# Mutating a nanobody against a bacterial Aha1-like protein

The target is a bacterial Activator of Hsp90 ATPase homologue 1/2-like C-terminal domain-containing protein.

Target sequence: MAKKLLTYEIDINASPEKVWHTMLDKETYEQWTAVFSAGSTYEGSWEEGAEIHFFDPDKSGMKAEIAENRLHEYISIKHLSMLQNGESVTGDEEWFPSYENYTFTKENDGTHLLVELEIPEEWAEMFDDMWPKGLQKVKELAES

Starting nanobody, numbered sequentially along the chain: EVQLVESGGGLVQAGGSLRLSCVASGILVADETLAWYRQPPGNERDWVATIREDKTYYADSVKGRFTVSRDNAKNTLYLQMNSLEPEDTATYYCWDVWKPIWGQGTLVTVSS

Predicted starting complex, target first:
């Protein structure tokens, strides 16, 4: 099956700077991503060109590279491979590289957050159930 | 080590039913996102169904005919297949979405 581009959006009553840090800083990152999988975290850097690993407590997740970082405006995460037990695995690479991009647009005194991601088509309905809940959590954290 | 072992395949006539099982070890099926895939002879693997928490998702080709479920006490994932068609002939695999390990699969053959 082919990859599909999915988009999710939310308006947040907080500045782009606040929303950016809520999404990317480790403490709040772990809170909003728990909607997807409890114990989700990362190791690495959000700096452009840096390697970053996203994983759960079983050390399963994704190895990525930051393709673009425009502070408080845009970040592009280029997923490169699956991780298992903290190690890259070869196998089902037909859907990598896969991008996950965040756009933070200032609107009035708040932020319009746009999430764009490329995923296998078969995951689309599951992601449609999860991502709005994740973004609602980002909103709650950023507005508190 | 995570293992997923499929069983329950066999020969069945068109219009018939079959239930596949996937016994897991090294994970708890209650905590995972689990899926069924199938590979028809000479073709690529196709997604069939996914279960996560209390939610289920199905490929259009099997909606209304197939049901994915689980028994947490037996740590087992099921695929109930009804109204089988010859096009459902494939090797069926269970899969943990975030832990990319495939089992050996179980063959389902649907004859007319």
């Amino acid at each position: 099956m082919a990859k599909k581009l999915l988009t999710y959006e939310i308006d947040i009553n907080a500045s782009p700077e606040k929303v950016w840090h809520t999404m990317l800083d480790k403490e709040t990152y772990e809170q909003w991503t728990a909607v997807f999988s409890a114990g989700s975290t990362y190791e690495g850097s959000w700096e452009e060109g840096a390697e970053i690993h996203f994983f759960d407590p079983d050390k399963s997740g994704m190895k990525a590279e930051i393709a673009e970082n425009r502070l408080h405006e845009y970040i592009s995460i280029k997923h490169l491979s699956m991780l298992q037990n903290g190690e890259s695995v070869t196998g089902d690479e037909e859907w990598f590289p896969s991008y996950e991009n965040y756009t933070f647009t200032k609107e009035n005194d708040g932020t319009h957050l746009l999430v764009e991601l490329e995923i296998p088509e078969e995951w689309a309905e599951m992601f449609d159930d999860m991502w709005p809940k994740g973004l609602q959590k980002v909103k709650e954290l950023a507005e508190s | 080590e995570v293992q997923l072992v499929e069983s329950g395949g066999g020969l069945v006539q068109a219009g018939g039913s079959l239930r596949l099982s996937c016994v897991a070890s090294g994970i708890l099926v209650a905590d995972e996102t689990l899926a069924w895939y199938r590979q028809p002879p000479g073709n690529e693997r196709d997604w069939v169904a996914t279960i996560r928490e209390d939610k289920t998702y199905y490929a259009d080709s099997v909606k209304g005919r197939f049901t994915v479920s689980r028994d947490n006490a037996k740590n087992t994932l099921y695929l109930q297949m009804n109204s089988l068609e010859p096009e459902d002939t494939a090797t069926y695999y269970c899969w943990d979405v975030w832990k990319p390990i495939w089992g050996q699969g179980t063959l389902v053959t649907v004859s007319s």

Every structure here is computed, and every gain, loss or lack of change is an estimate rather than a measurement.

## Trial 1

Binder R52 hydrogen-bonds to the target's V35 and F36 backbone and touches M126 and M130, K55 pairs with target D129, and I101 touches target Q84. What does R52→W/K55→R/I101→H do?

It ranks better and becomes the parent sequence. W52 lies against target D129, M130 and K133, R55 keeps the salt bridge, and H101 hydrogen-bonds to Q84. Binder W98 gains a hydrogen bond to target F36's backbone and contact with S37 and M130. Better aromatic packing may outweigh binder K99's lost bridge to target D58, though no mutation is isolated.

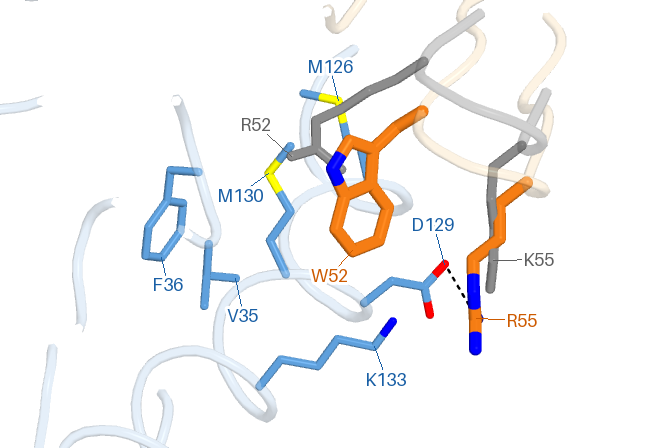
R52→W/K55→R near V35, F36, D129 and M130, with old side chains gray, new ones orange and target residues blue. Dashes in these pictures mark polar contacts in a single prediction; the text counts only contacts that most of the models share.

## Trial 2

Binder R55 and K99 form salt bridges with target D129 and D56, while W98 nestles among target F36, S37, W123, F127 and M130. How does R55→A/W98→Y/K99→L fare?

The model makes it much less likely to bind. A55 has no lasting contact, and Y98 and L99 only graze the target. Losing the charge pairs and the large indole ring together probably explains the drop.

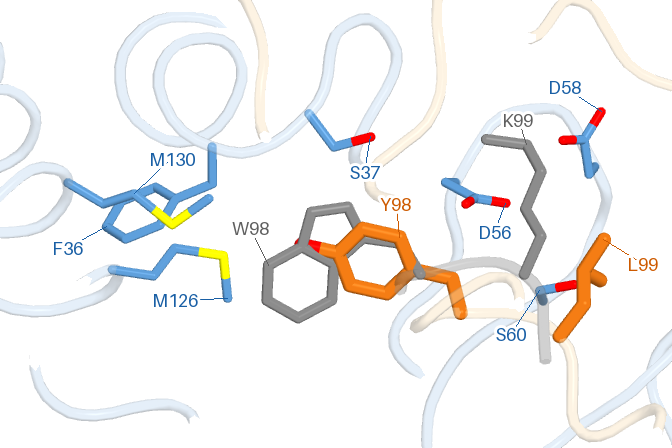
W98→Y/K99→L near target F36, S37, D56 and D58.

## Trial 3

Binder W52 covers target D129, M130 and K133, and R55 and K99 pair with target aspartates. What follows from W52→I/R55→E/K99→T?

It ranks far worse, and the model cannot place it reliably. Plausibly, E55 repels target D129 while T99 gives up a useful positive charge.

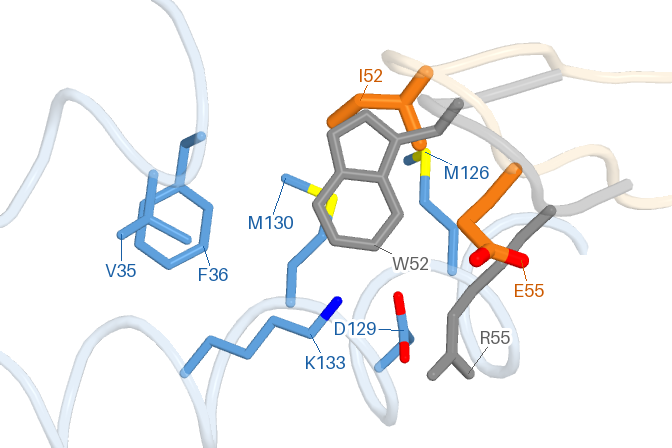
W52→I/R55→E near target D129, M130 and K133.

## Trial 4

Binder Y57 rests on target E125, M126 and D129, hydrogen-bonding to D129. W98 meets the target's aromatics, and K99 its D56. What about Y57→V/W98→Y/K99→Y?

The combination is predicted to be very harmful, and no dependable binding position emerges. Several anchors change at once, so the cause is unresolved.

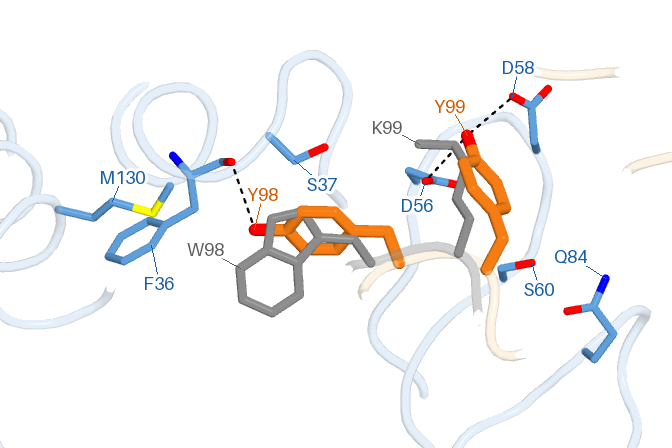
W98→Y/K99→Y near target F36, S37, D56 and D58.

## Trial 5

Binder T33 in CDR1 touches target M126, and V97 in CDR3 touches target W123. How does T33→R/V97→A compare with the parent sequence?

It ranks much worse, with its placement uncertain. Arginine may suit the nonpolar methionine poorly, and alanine offers the tryptophan less surface.

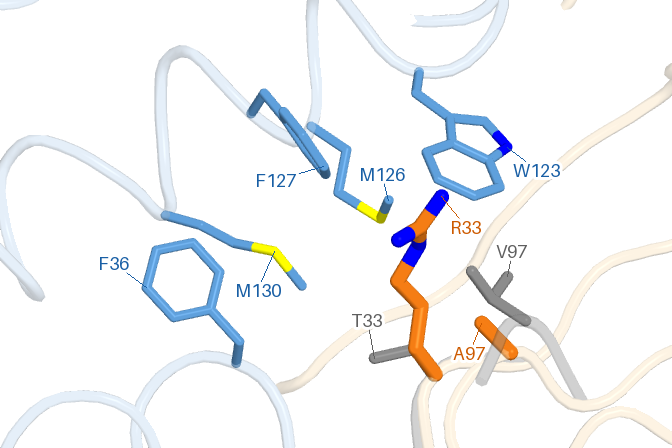
T33→R/V97→A near target W123 and M126, with the variant overlaid on the earlier design's pose.

## Trial 6

Binder Y57 hydrogen-bonds to target D129, while P100 sits against target M82 and bonds through its backbone to Q84. What is the effect of Y57→F/P100→F?

By the model, the variant is far less likely to bind. F57 keeps target E125 and M126 but loses D129. F100 adds target G61 and M62, while binder H101 loses its bond to Q84. The missing tyrosine hydroxyl is one suspect, and bulk at position 100 another.

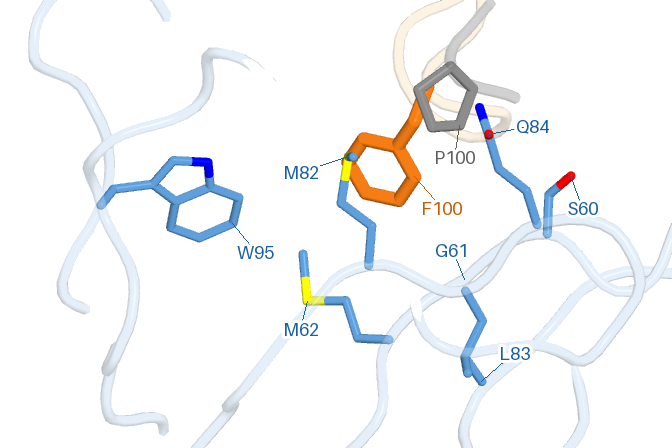
P100→F near target G61, M62, M82 and Q84.

## Trial 7

With binder Y57 spanning target E125, M126 and D129, and P100 against target M82, what does Y57→P/P100→G do?

It ranks far worse. P57 reaches only target E125, G100 hardly meets M82, and binder W98 leaves target W123. Both replacements shed packing surface and alter backbone flexibility, which may loosen the fit.

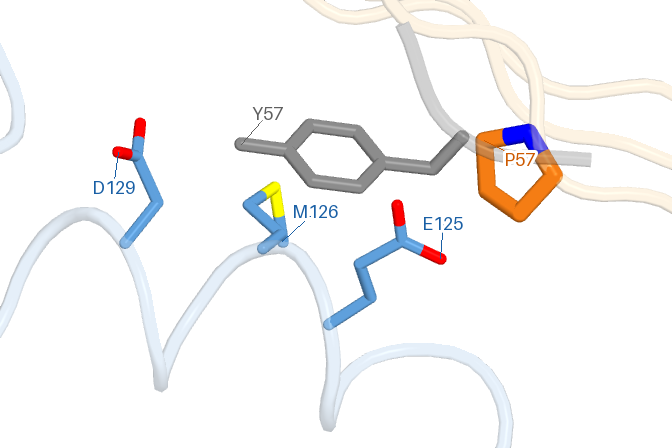
Y57→P near target E125, M126 and D129.

## Trial 8

Binder R55 pairs with target D129, and V97 leans on target W123. How does R55→A/V97→R turn out?

A large drop in rank follows, and the nanobody shifts. A55 makes no stable contact, R97 merely brushes target S37, and binder W98 loses target S37, W123 and its backbone bond to F36. A long, charged side chain probably fits poorly where valine sat, compounding the lost salt bridge.

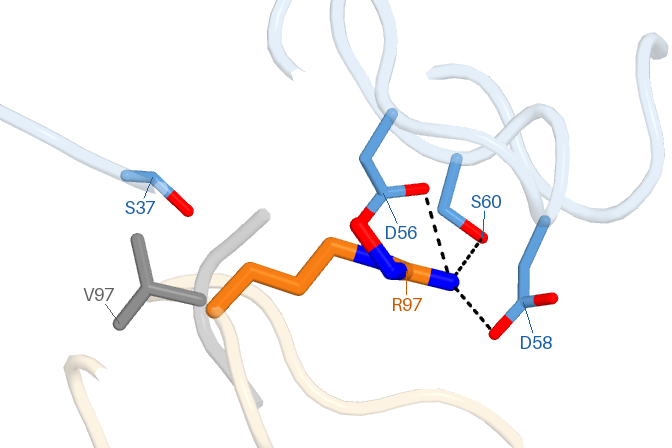
V97→R near target S37, D56, D58 and S60, with the old binder overlaid on the new pose.

## Trial 9

Binder T33 contacts target M126, and P100 contacts target M82 and Q84. What comes of T33→V/P100→A?

The pair is predicted to be helpful, and this becomes the parent sequence. V33 and A100 keep their predecessors' contacts, binder W98 adds target M126, and K99 regains its bridge to target D58. Valine, shaped like threonine but nonpolar, may suit methionine better, and alanine may let CDR3 settle. Neither mutation is tested alone.

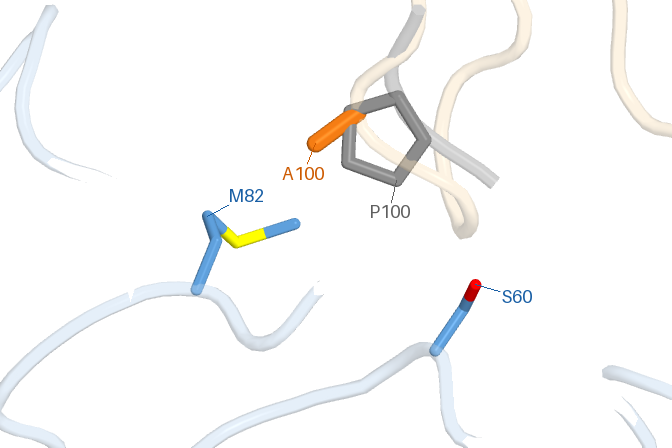
P100→A near target S60 and M82.

## Trial 10

Binder Y57 still bonds to target D129, and A100 touches target M82 with a backbone bond to Q84. How does Y57→F/A100→I fare?

It ranks far worse than the new parent sequence. F57 loses target D129, and I100 keeps M82 but loses the Q84 bond. Those missing hydrogen bonds may account for the decline.

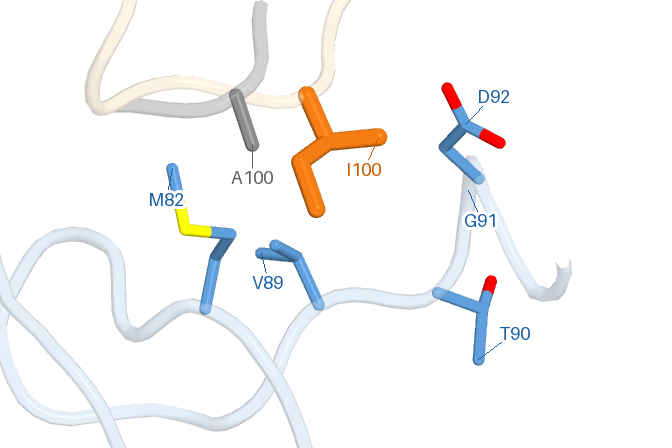
A100→I near target M82 and V89, with the old binder overlaid on the new pose.

## Trial 11

Binder R55 and Y57 both engage target D129, while A100 meets target M82 and Q84. What happens with R55→S/Y57→F/A100→V?

The model finds it much less likely to bind. S55 hydrogen-bonds to target D129, but the salt bridge and tyrosine's bond are gone. V100 keeps M82 and Q84 and adds target V89, so the weaker hold on D129 seems the likelier cause.

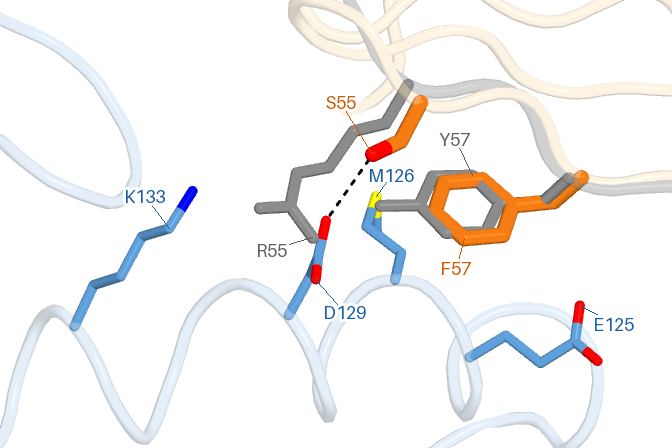
R55→S/Y57→F near target E125, M126, D129 and K133.

## Trial 12

Binder I27 grazes target D58, Y57 covers target E125, M126 and D129, and V97 touches target W123. What does I27→R/Y57→N/V97→M do?

These mutations are predicted to be very harmful together. R27 gains a salt bridge to target D58, and M97 reaches W123, M126 and F127. However, N57 scarcely touches the target, and binder W52 and W98 lose target M130 and W123 respectively. The additions apparently cannot replace that aromatic packing.

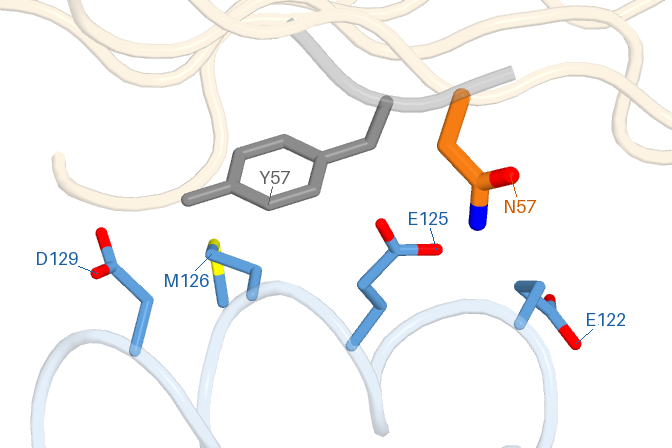
Y57→N near target E122, E125, M126 and D129.

## Trial 13

In the binder's CDR2, T50 brushes target M126, W52 covers target D129 and M130, and Y57 spans target E125, M126 and D129. What about T50→H/W52→Y/Y57→R?

It ranks much worse, and the nanobody moves. H50 meets target W123, Y52 bonds to D129, and R57 pairs with E125. Binder Y37 loses its bond to target E122, and R55 no longer packs against D129, suggesting that the new contacts come at the expense of the overall fit.

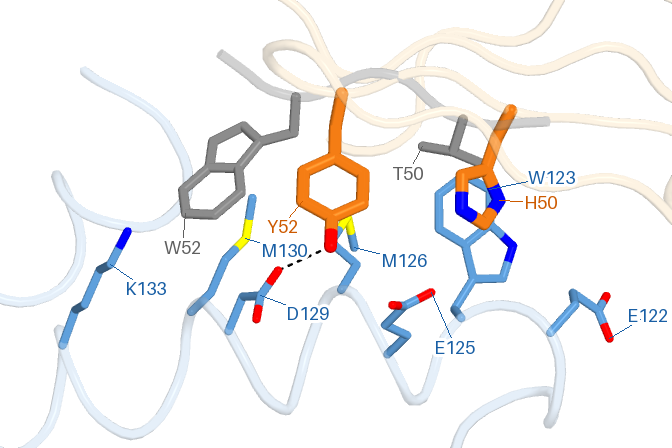
T50→H/W52→Y near target W123, M126, D129 and M130.

## Trial 14

Binder E53 only skims target K133, whereas Y57 lies across target E125, M126 and D129. How does E53→A/Y57→L compare?

It is far less likely to bind, by the model. A53 has no persistent contact, L57 keeps only target E125, and binder W98 loses target M130, although W52 gains a bond to D129. Since E53 touched so little, losing tyrosine is the more probable cause.

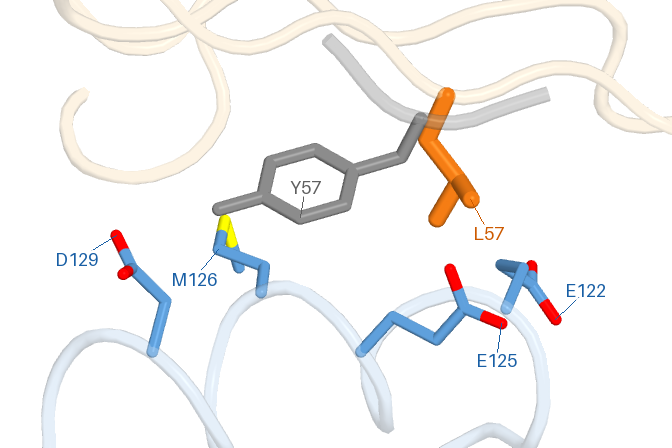
Y57→L near target E122, E125, M126 and D129.

## Trial 15

Binder T50 lightly touches target M126, Y57 bonds to target D129, and W98 contacts target F36, S37, W123, M126, F127 and M130. What results from T50→I/Y57→N/W98→V?

The variant ranks far worse and sits differently. I50 and N57 make only glancing contact, V98 reaches just target F36 and S37, and binder W52 loses target D129 and M130. The smaller side chains probably cannot cover the surface the rings did.

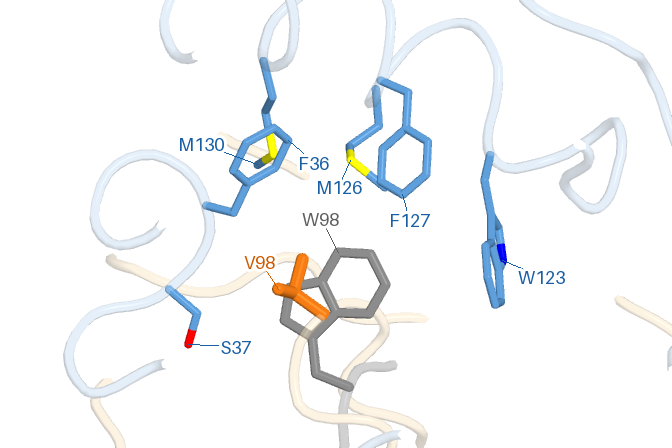
W98→V near target F36, S37, W123, M126, F127 and M130.

## What the predictions favor

The best design comes from trial 9 and carries T33→V/R52→W/K55→R/P100→A/I101→H. It ranks better than the start, and its interface is predicted with confidence.

Final sequence: EVQLVESGGGLVQAGGSLRLSCVASGILVADEVLAWYRQPPGNERDWVATIWEDRTYYADSVKGRFTVSRDNAKNTLYLQMNSLEPEDTATYYCWDVWKAHWGQGTLVTVSS

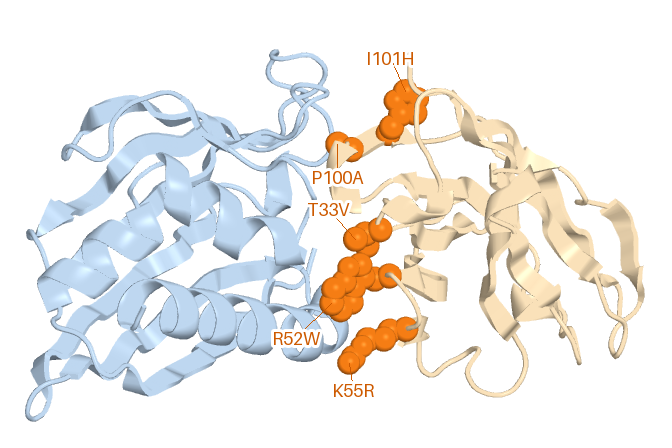
The whole final complex, with the target pale blue, the binder pale orange and side chains that differ from the start as orange spheres.

The predictions favor aromatic and nonpolar cover for the target's helical patch from W123 to M130. Binder W98 is central, with W52 over target M130 and the compact V33 and V97 against target M126 and W123. Binder Y57 supplies both a ring and a hydrogen bond to target D129. Every variant replacing it ranks far worse, although each carries other mutations too.

Around this patch, the favored design meets target acids with positive side chains: binder R55 at D129, and K99 at D56 and D58. Framework Y37 and W47 hold target E122, and the small binder A100 sits against target M82.

The predictions argue against shrinking the binder's aromatics, removing those positive charges, or putting arginine at position 33 or 97. Because mutations always come in groups, each preference remains an inference.